The target was a DUF1857 domain-containing protein from Actinomycetes. Its site centered on a helical stretch with exposed hydrophobic side chains and a few charged ones, bordered by loops and strands.

Target sequence: MVTFSHTVLVNDPDSARPIERDLLWSKLLEKAANPVYYVPSITRCAVLERFDDGSFVREIELRHQMEVREHVHPHKSDRIVFQQLNSPVLETITNEIGEDEQGRLTFTLTATLSDKGMEATQHEPGFLLMNDLLFFDTARATVNTLRLTAHELTPAL

The starting design was a helical minibinder of 94 residues: MSEEDKKFERLLKRLKRAAEKAIESGGDEDDVLKVFKALFKLFDLAGLEDKEKQERIKKVRFKYKEKLPELDAYPVSEFMDNPEFRKLLEDDDD

All structures and binding effects described here were predicted by a model, and none is an experimental result.

The first candidate, F43V+F79V, came out far behind the starting design in the prediction. On binder helix 2, F43 had covered target G126, L129, M130 and L133, while binder F79 had only grazed target F127. The variant could not be placed reliably on the target. Valine may have been too short to cover that hydrophobic patch, though the two changes were not separated.

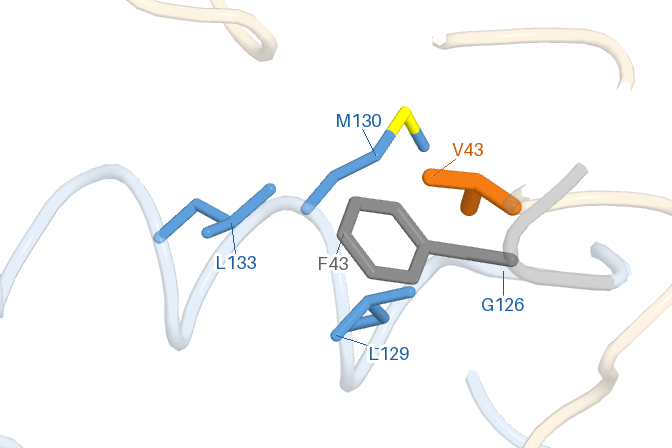
Binder change F43V beside target G126, L129, M130 and L133, with the old side chain gray, the new one orange and target residues blue. Dashes in these pictures mark polar contacts in a single prediction; the text counts only contacts that most of the models share.

With F43M+F85W, computed binding went down sharply. Methionine kept binder position 43 hydrophobic but gave up the rigid ring, and tryptophan enlarged a helix 5 residue that had no consistent contact with the target. No dependable complex emerged, so lost surface coverage and crowding within the binder both remained possible causes.

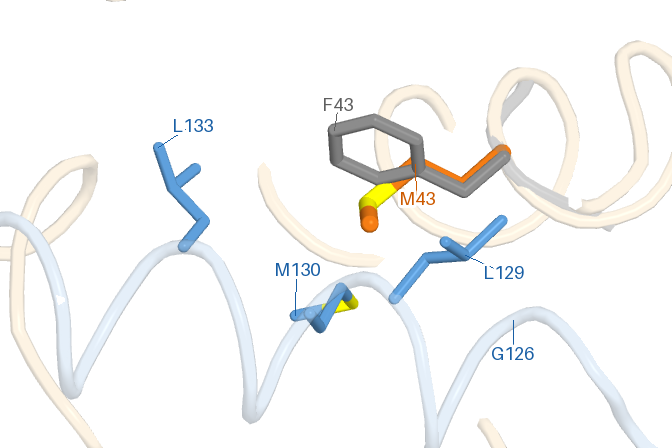
Binder change F43M, overlaid on the earlier design's pose, with target G126, L129, M130 and L133.

E29P+G47N fell far behind in the prediction. Binder E29 had made no lasting target contact and binder G47 had only brushed target L129, so the contacts did not explain why no clear binding mode remained. Proline can strain a helix and loop glycines often permit tight turns, which suggested an effect on the binder's own shape.

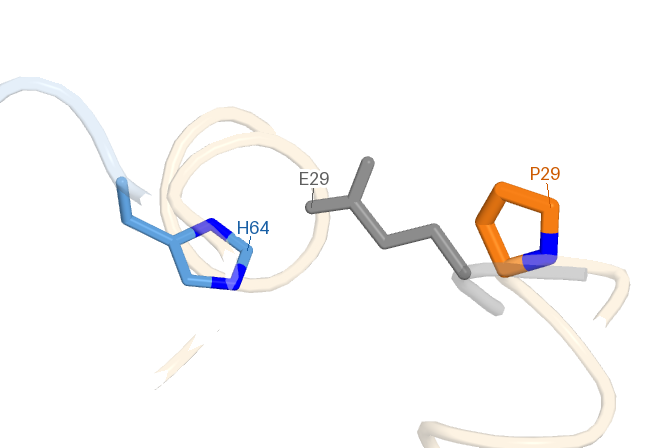
Binder change E29P near target H64.

R61F+M80F came out far ahead in the prediction. Binder R61, on helix 3, had lain against target L133 and formed a salt bridge with target D137; phenylalanine kept only the L133 contact. On helix 4, binder F80 stayed against target F127 and exchanged V89 for N131. Binder L39 also reached target L133, and binder F62 met target L133 and F136, although binder V76 left target L134. Broader hydrophobic coverage of the target helix probably outweighed the lost salt bridge, but neither ring could be credited alone. Both changes entered the parent sequence, the running best on which further changes were made.

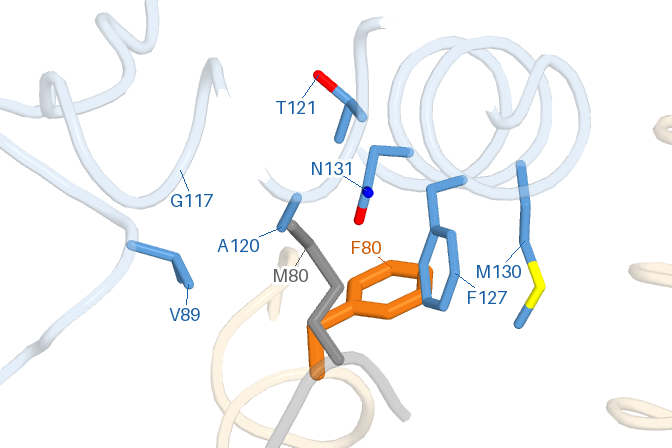
Binder change M80F among target residues including V89, F127, M130 and N131.

Computed binding went down with S77E+F79L, both on binder helix 4. Glutamate reached farther than serine, lying against target M66, S87 and V89 and hydrogen bonding to S87. Leucine, however, scarcely reached target M130 and L134, which binder F79 had covered in the parent sequence, and binder D44 lost its hydrogen bond to the target G126 backbone. The new contacts at the edge apparently did not repay looser packing on the central helix.

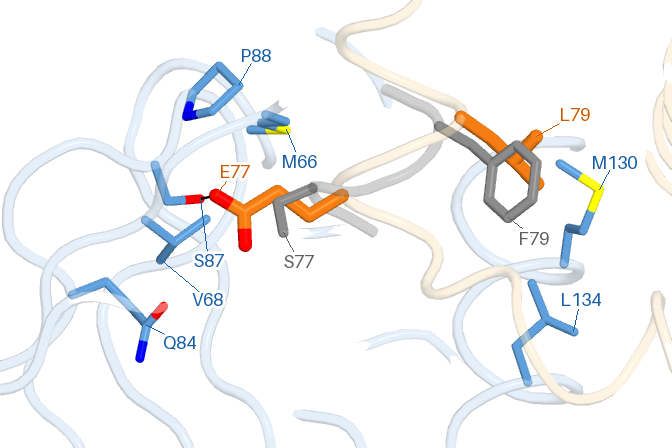
Binder changes S77E+F79L with target M66, S87, M130, L134 and their neighbors.

The candidate F43I+F61M trailed the parent sequence by a wide margin in the prediction. Both binder rings had met target L133, and F43 had also covered target L129 and M130. Although the replacements were hydrophobic, the complex could no longer be modelled with confidence, suggesting that size or aromatic shape mattered at one or both positions.

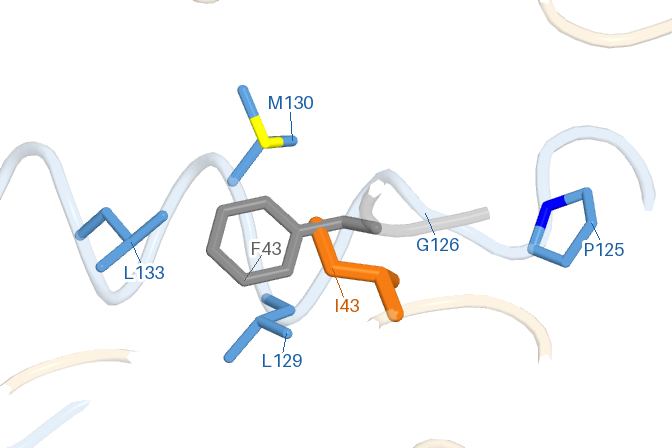
Binder change F43I with target P125, G126, L129, M130 and L133.

F40V+D72L lowered computed binding. Valine at binder position 40 still met target G126 and F127 and added M130. The larger difference lay in a binder loop, where D72 had rested on target P40 and made hydrogen bonds to the target S41 backbone and, through its own backbone, to target R63. Leucine kept none of these. Losing that polar anchor plausibly cost more than was gained by removing a negative charge near target D137.

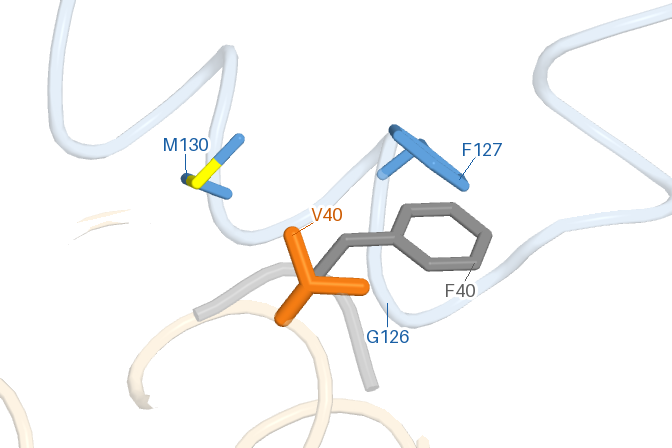
Binder change F40V with target G126, F127 and M130.

V76E+F85M came out behind in the prediction. Binder V76 had nestled among target V89, L90, N131 and F135, with a backbone hydrogen bond to N131. Glutamate lay against target F135 and T138 instead, while binder position 85 lost only a glancing contact with target M130. A charge placed in mostly hydrophobic surroundings was the likelier cause.

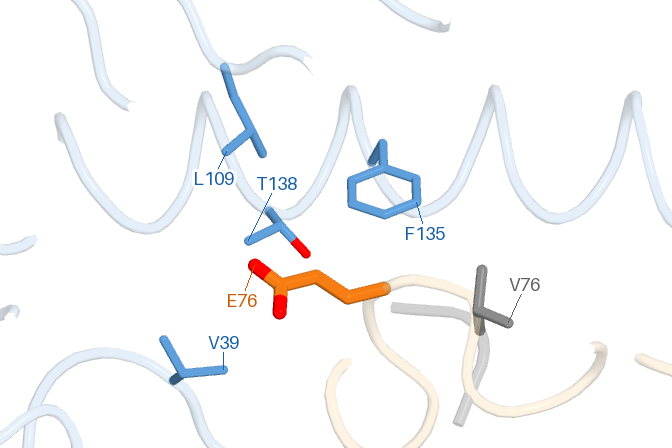
Binder change V76E, with the old binder overlaid on the new pose, beside target V39, L109, F135 and T138.

F40M+E78Y left computed binding about level. Binder M40 preserved the contacts with target G126 and F127 and added M130, as a long nonpolar side chain might. Binder Y78 stayed against target H64 but gave up glutamate's contact with target L62 and its salt bridge to target R63. That bridge seemed dispensable, unless the changes offset each other. Neither was carried forward.

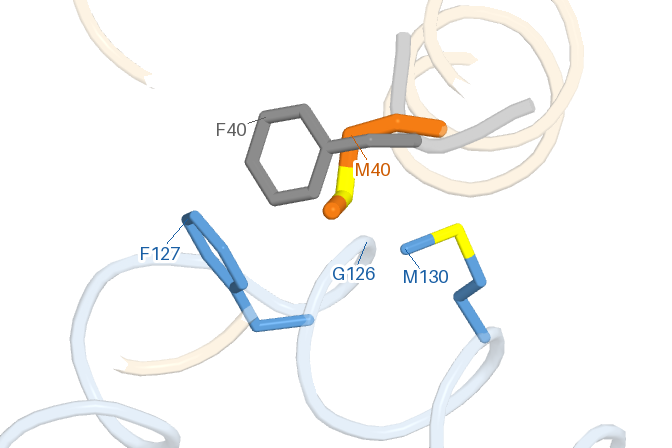
Binder change F40M with target G126, F127 and M130.

For Q54A+D72K, computed binding dropped steeply. Alanine shortened a binder helix 3 residue that had leaned on target L129, and lysine reversed the charge of the binder aspartate beside target P40, S41 and R63. A positive charge might in principle have suited nearby target D137, but no reliable placement was found. This fit a need for aspartate's hydrogen bonding, without excluding a cost from Q54A.

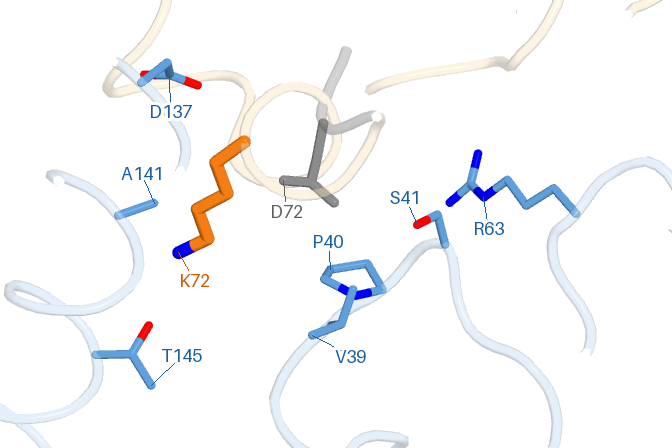
Binder change D72K among target residues including P40, S41, R63 and D137.

F40K+D44N finished behind the parent sequence in the prediction. Binder K40 touched target G126 but no longer F127, whereas binder N44 kept aspartate's hydrogen bond to the G126 backbone. Suspicion therefore fell mainly on the lysine, which replaced contact between two aromatic residues with a charge beside a hydrophobic surface.

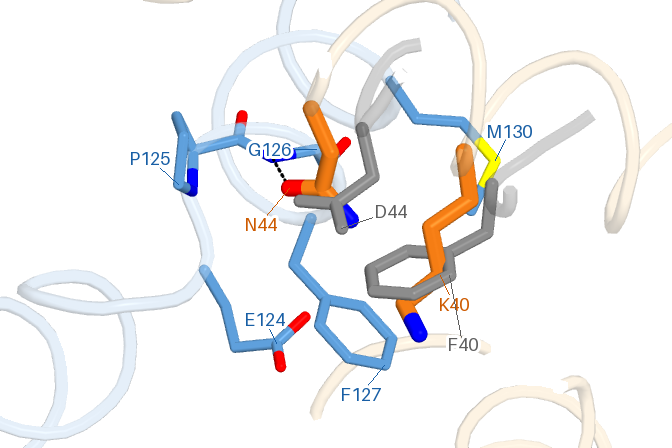
Binder changes F40K+D44N with target E124, P125, G126, F127 and M130.

E29D+F62H sent computed binding far down. On helix 3, binder F62 had spanned target L133, F136, D137 and R140, and histidine offered only a hydrogen bond to D137. Binder position 29 traded contact with target H64 for a salt bridge to target R63, and the binder shifted on the target. The new polar links appeared to be a poor substitute for the phenyl ring's broad packing.

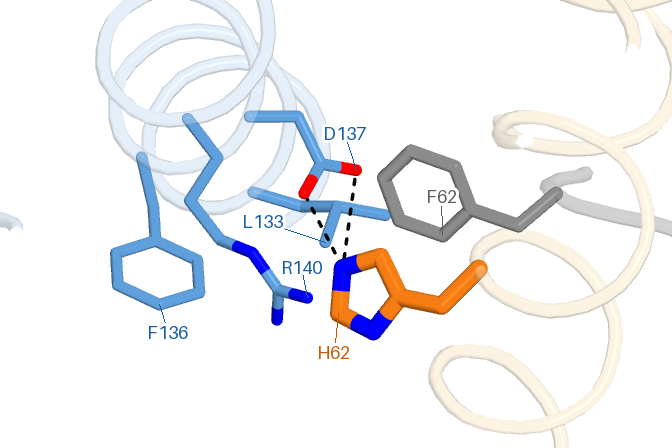
Binder change F62H with target L133, F136, D137 and R140.

D44N+Y74F roughly tied with the parent sequence in the prediction. Binder N44 again held the hydrogen bond to the target G126 backbone, suggesting that this bond needed no charge. Binder Y74 had lain against target I42, I60 and L62, with hydrogen bonds to target S41 and E70; phenylalanine lost those bonds and sat against target L62 and I93. Added contacts from binder F61 to target L134 and D137 may have compensated. The parent sequence was retained.

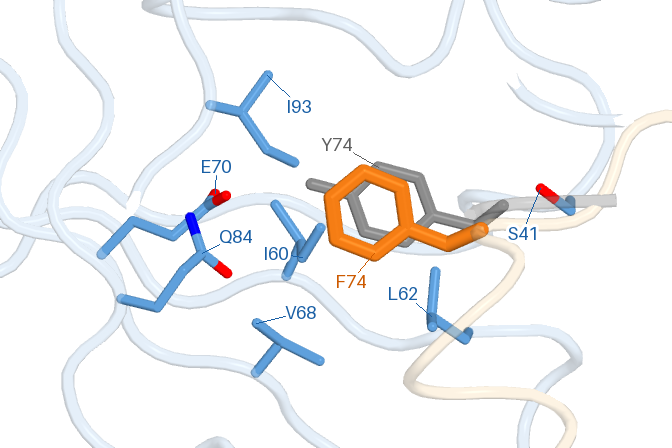
Binder change Y74F among target residues including S41, I60, L62, E70 and I93.

With D72V+L89F, computed binding went down. Like leucine before it, valine at binder position 72 lost the links to target P40, S41 and R63. On helix 5, binder position 89 moved from target F127 to M130. The repeated pattern strengthened the case for aspartate in the loop, although position 72 had not been changed alone.

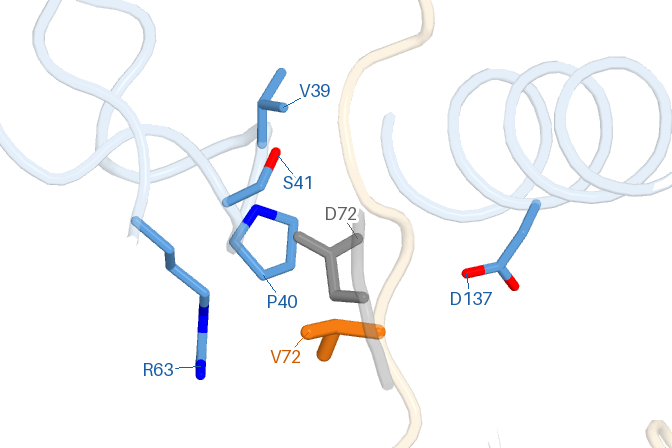
Binder change D72V with target V39, P40, S41, R63 and D137.

E29W+D81N came out ahead in the prediction. Binder W29 stayed against target H64, offering it a broad aromatic face, and binder N81 remained on target P88 without aspartate's hydrogen bond to target S87. Elsewhere, binder F61 gained target L134 and D137, and binder P69 took over from D72 on target P40. Better packing or the removal of two negative charges could have helped; the contacts did not settle which. A backbone hydrogen bond from binder E70 to target R63 vanished here, as in several trailing candidates, so it was probably not essential. Both changes joined the parent sequence.

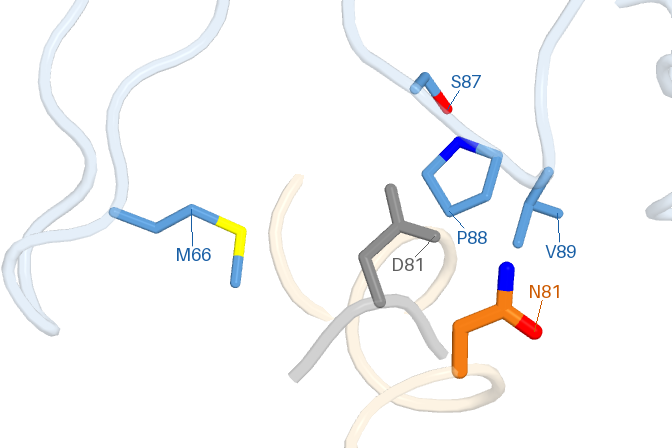
Binder change D81N with target M66, S87, P88 and V89.

F40S+F43M landed far behind the new parent sequence in the prediction. Binder M43 still reached target L129, M130 and L133, but binder S40 lost phenylalanine's hold on target G126, F127 and M130. Uncovering that patch was the most visible cost, though methionine may have contributed, since the earlier candidate carrying it had also fallen far behind.

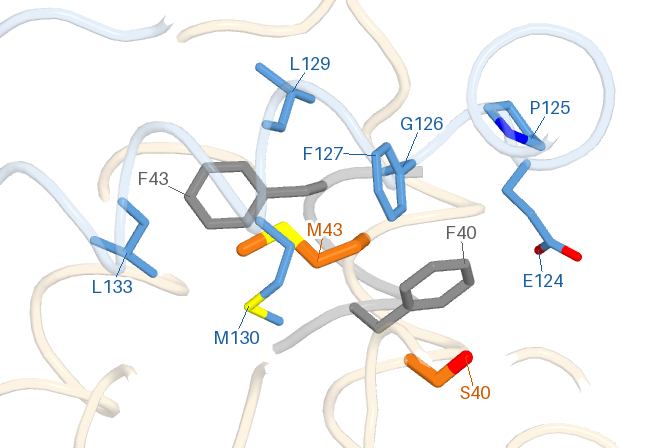
Binder changes F40S+F43M with target G126, F127, L129, M130, L133 and their neighbors.

The best design overall carried E29W+R61F+M80F+D81N and came out far ahead of the start in the prediction, with a confidently modelled interface.

Its sequence was: MSEEDKKFERLLKRLKRAAEKAIESGGDWDDVLKVFKALFKLFDLAGLEDKEKQERIKKVFFKYKEKLPELDAYPVSEFFNNPEFRKLLEDDDD

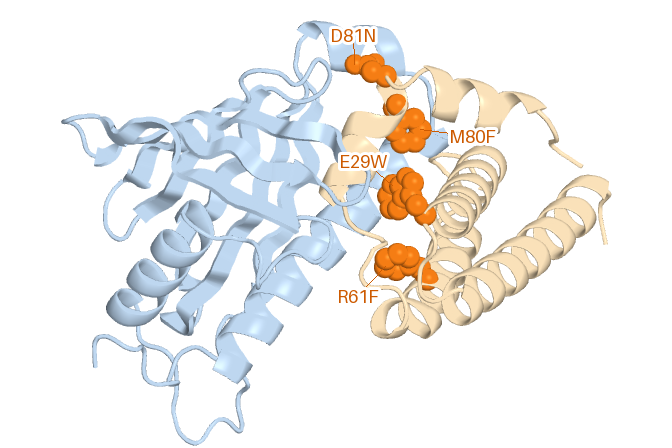
The whole final complex, with the target pale blue, the binder pale orange and the side chains that differ from the start as orange spheres.

Above all, the predictions favored broad aromatic coverage of the target helix from F127 to D137, supplied by binder F40, F43, F61, F62 and F80, with the small hydrophobic V76 alongside. Binder position 40 appeared to accept methionine, whereas every candidate that replaced F43 fell far behind. Around this core, they favored binder D72 against target S41, aspartate or asparagine at binder position 44 for the target G126 backbone, tyrosine or phenylalanine at binder position 74 against the target strands, and binder W29 and N81 together near target H64 and P88. Because changes came in pairs, these individual preferences remained inferences. The predictions argued against shrinking the central rings or binder F79, putting charge at binder positions 40 or 76, replacing binder D72, risking the binder's helices and turns, and trading hydrophobic packing for an extra hydrogen bond or salt bridge.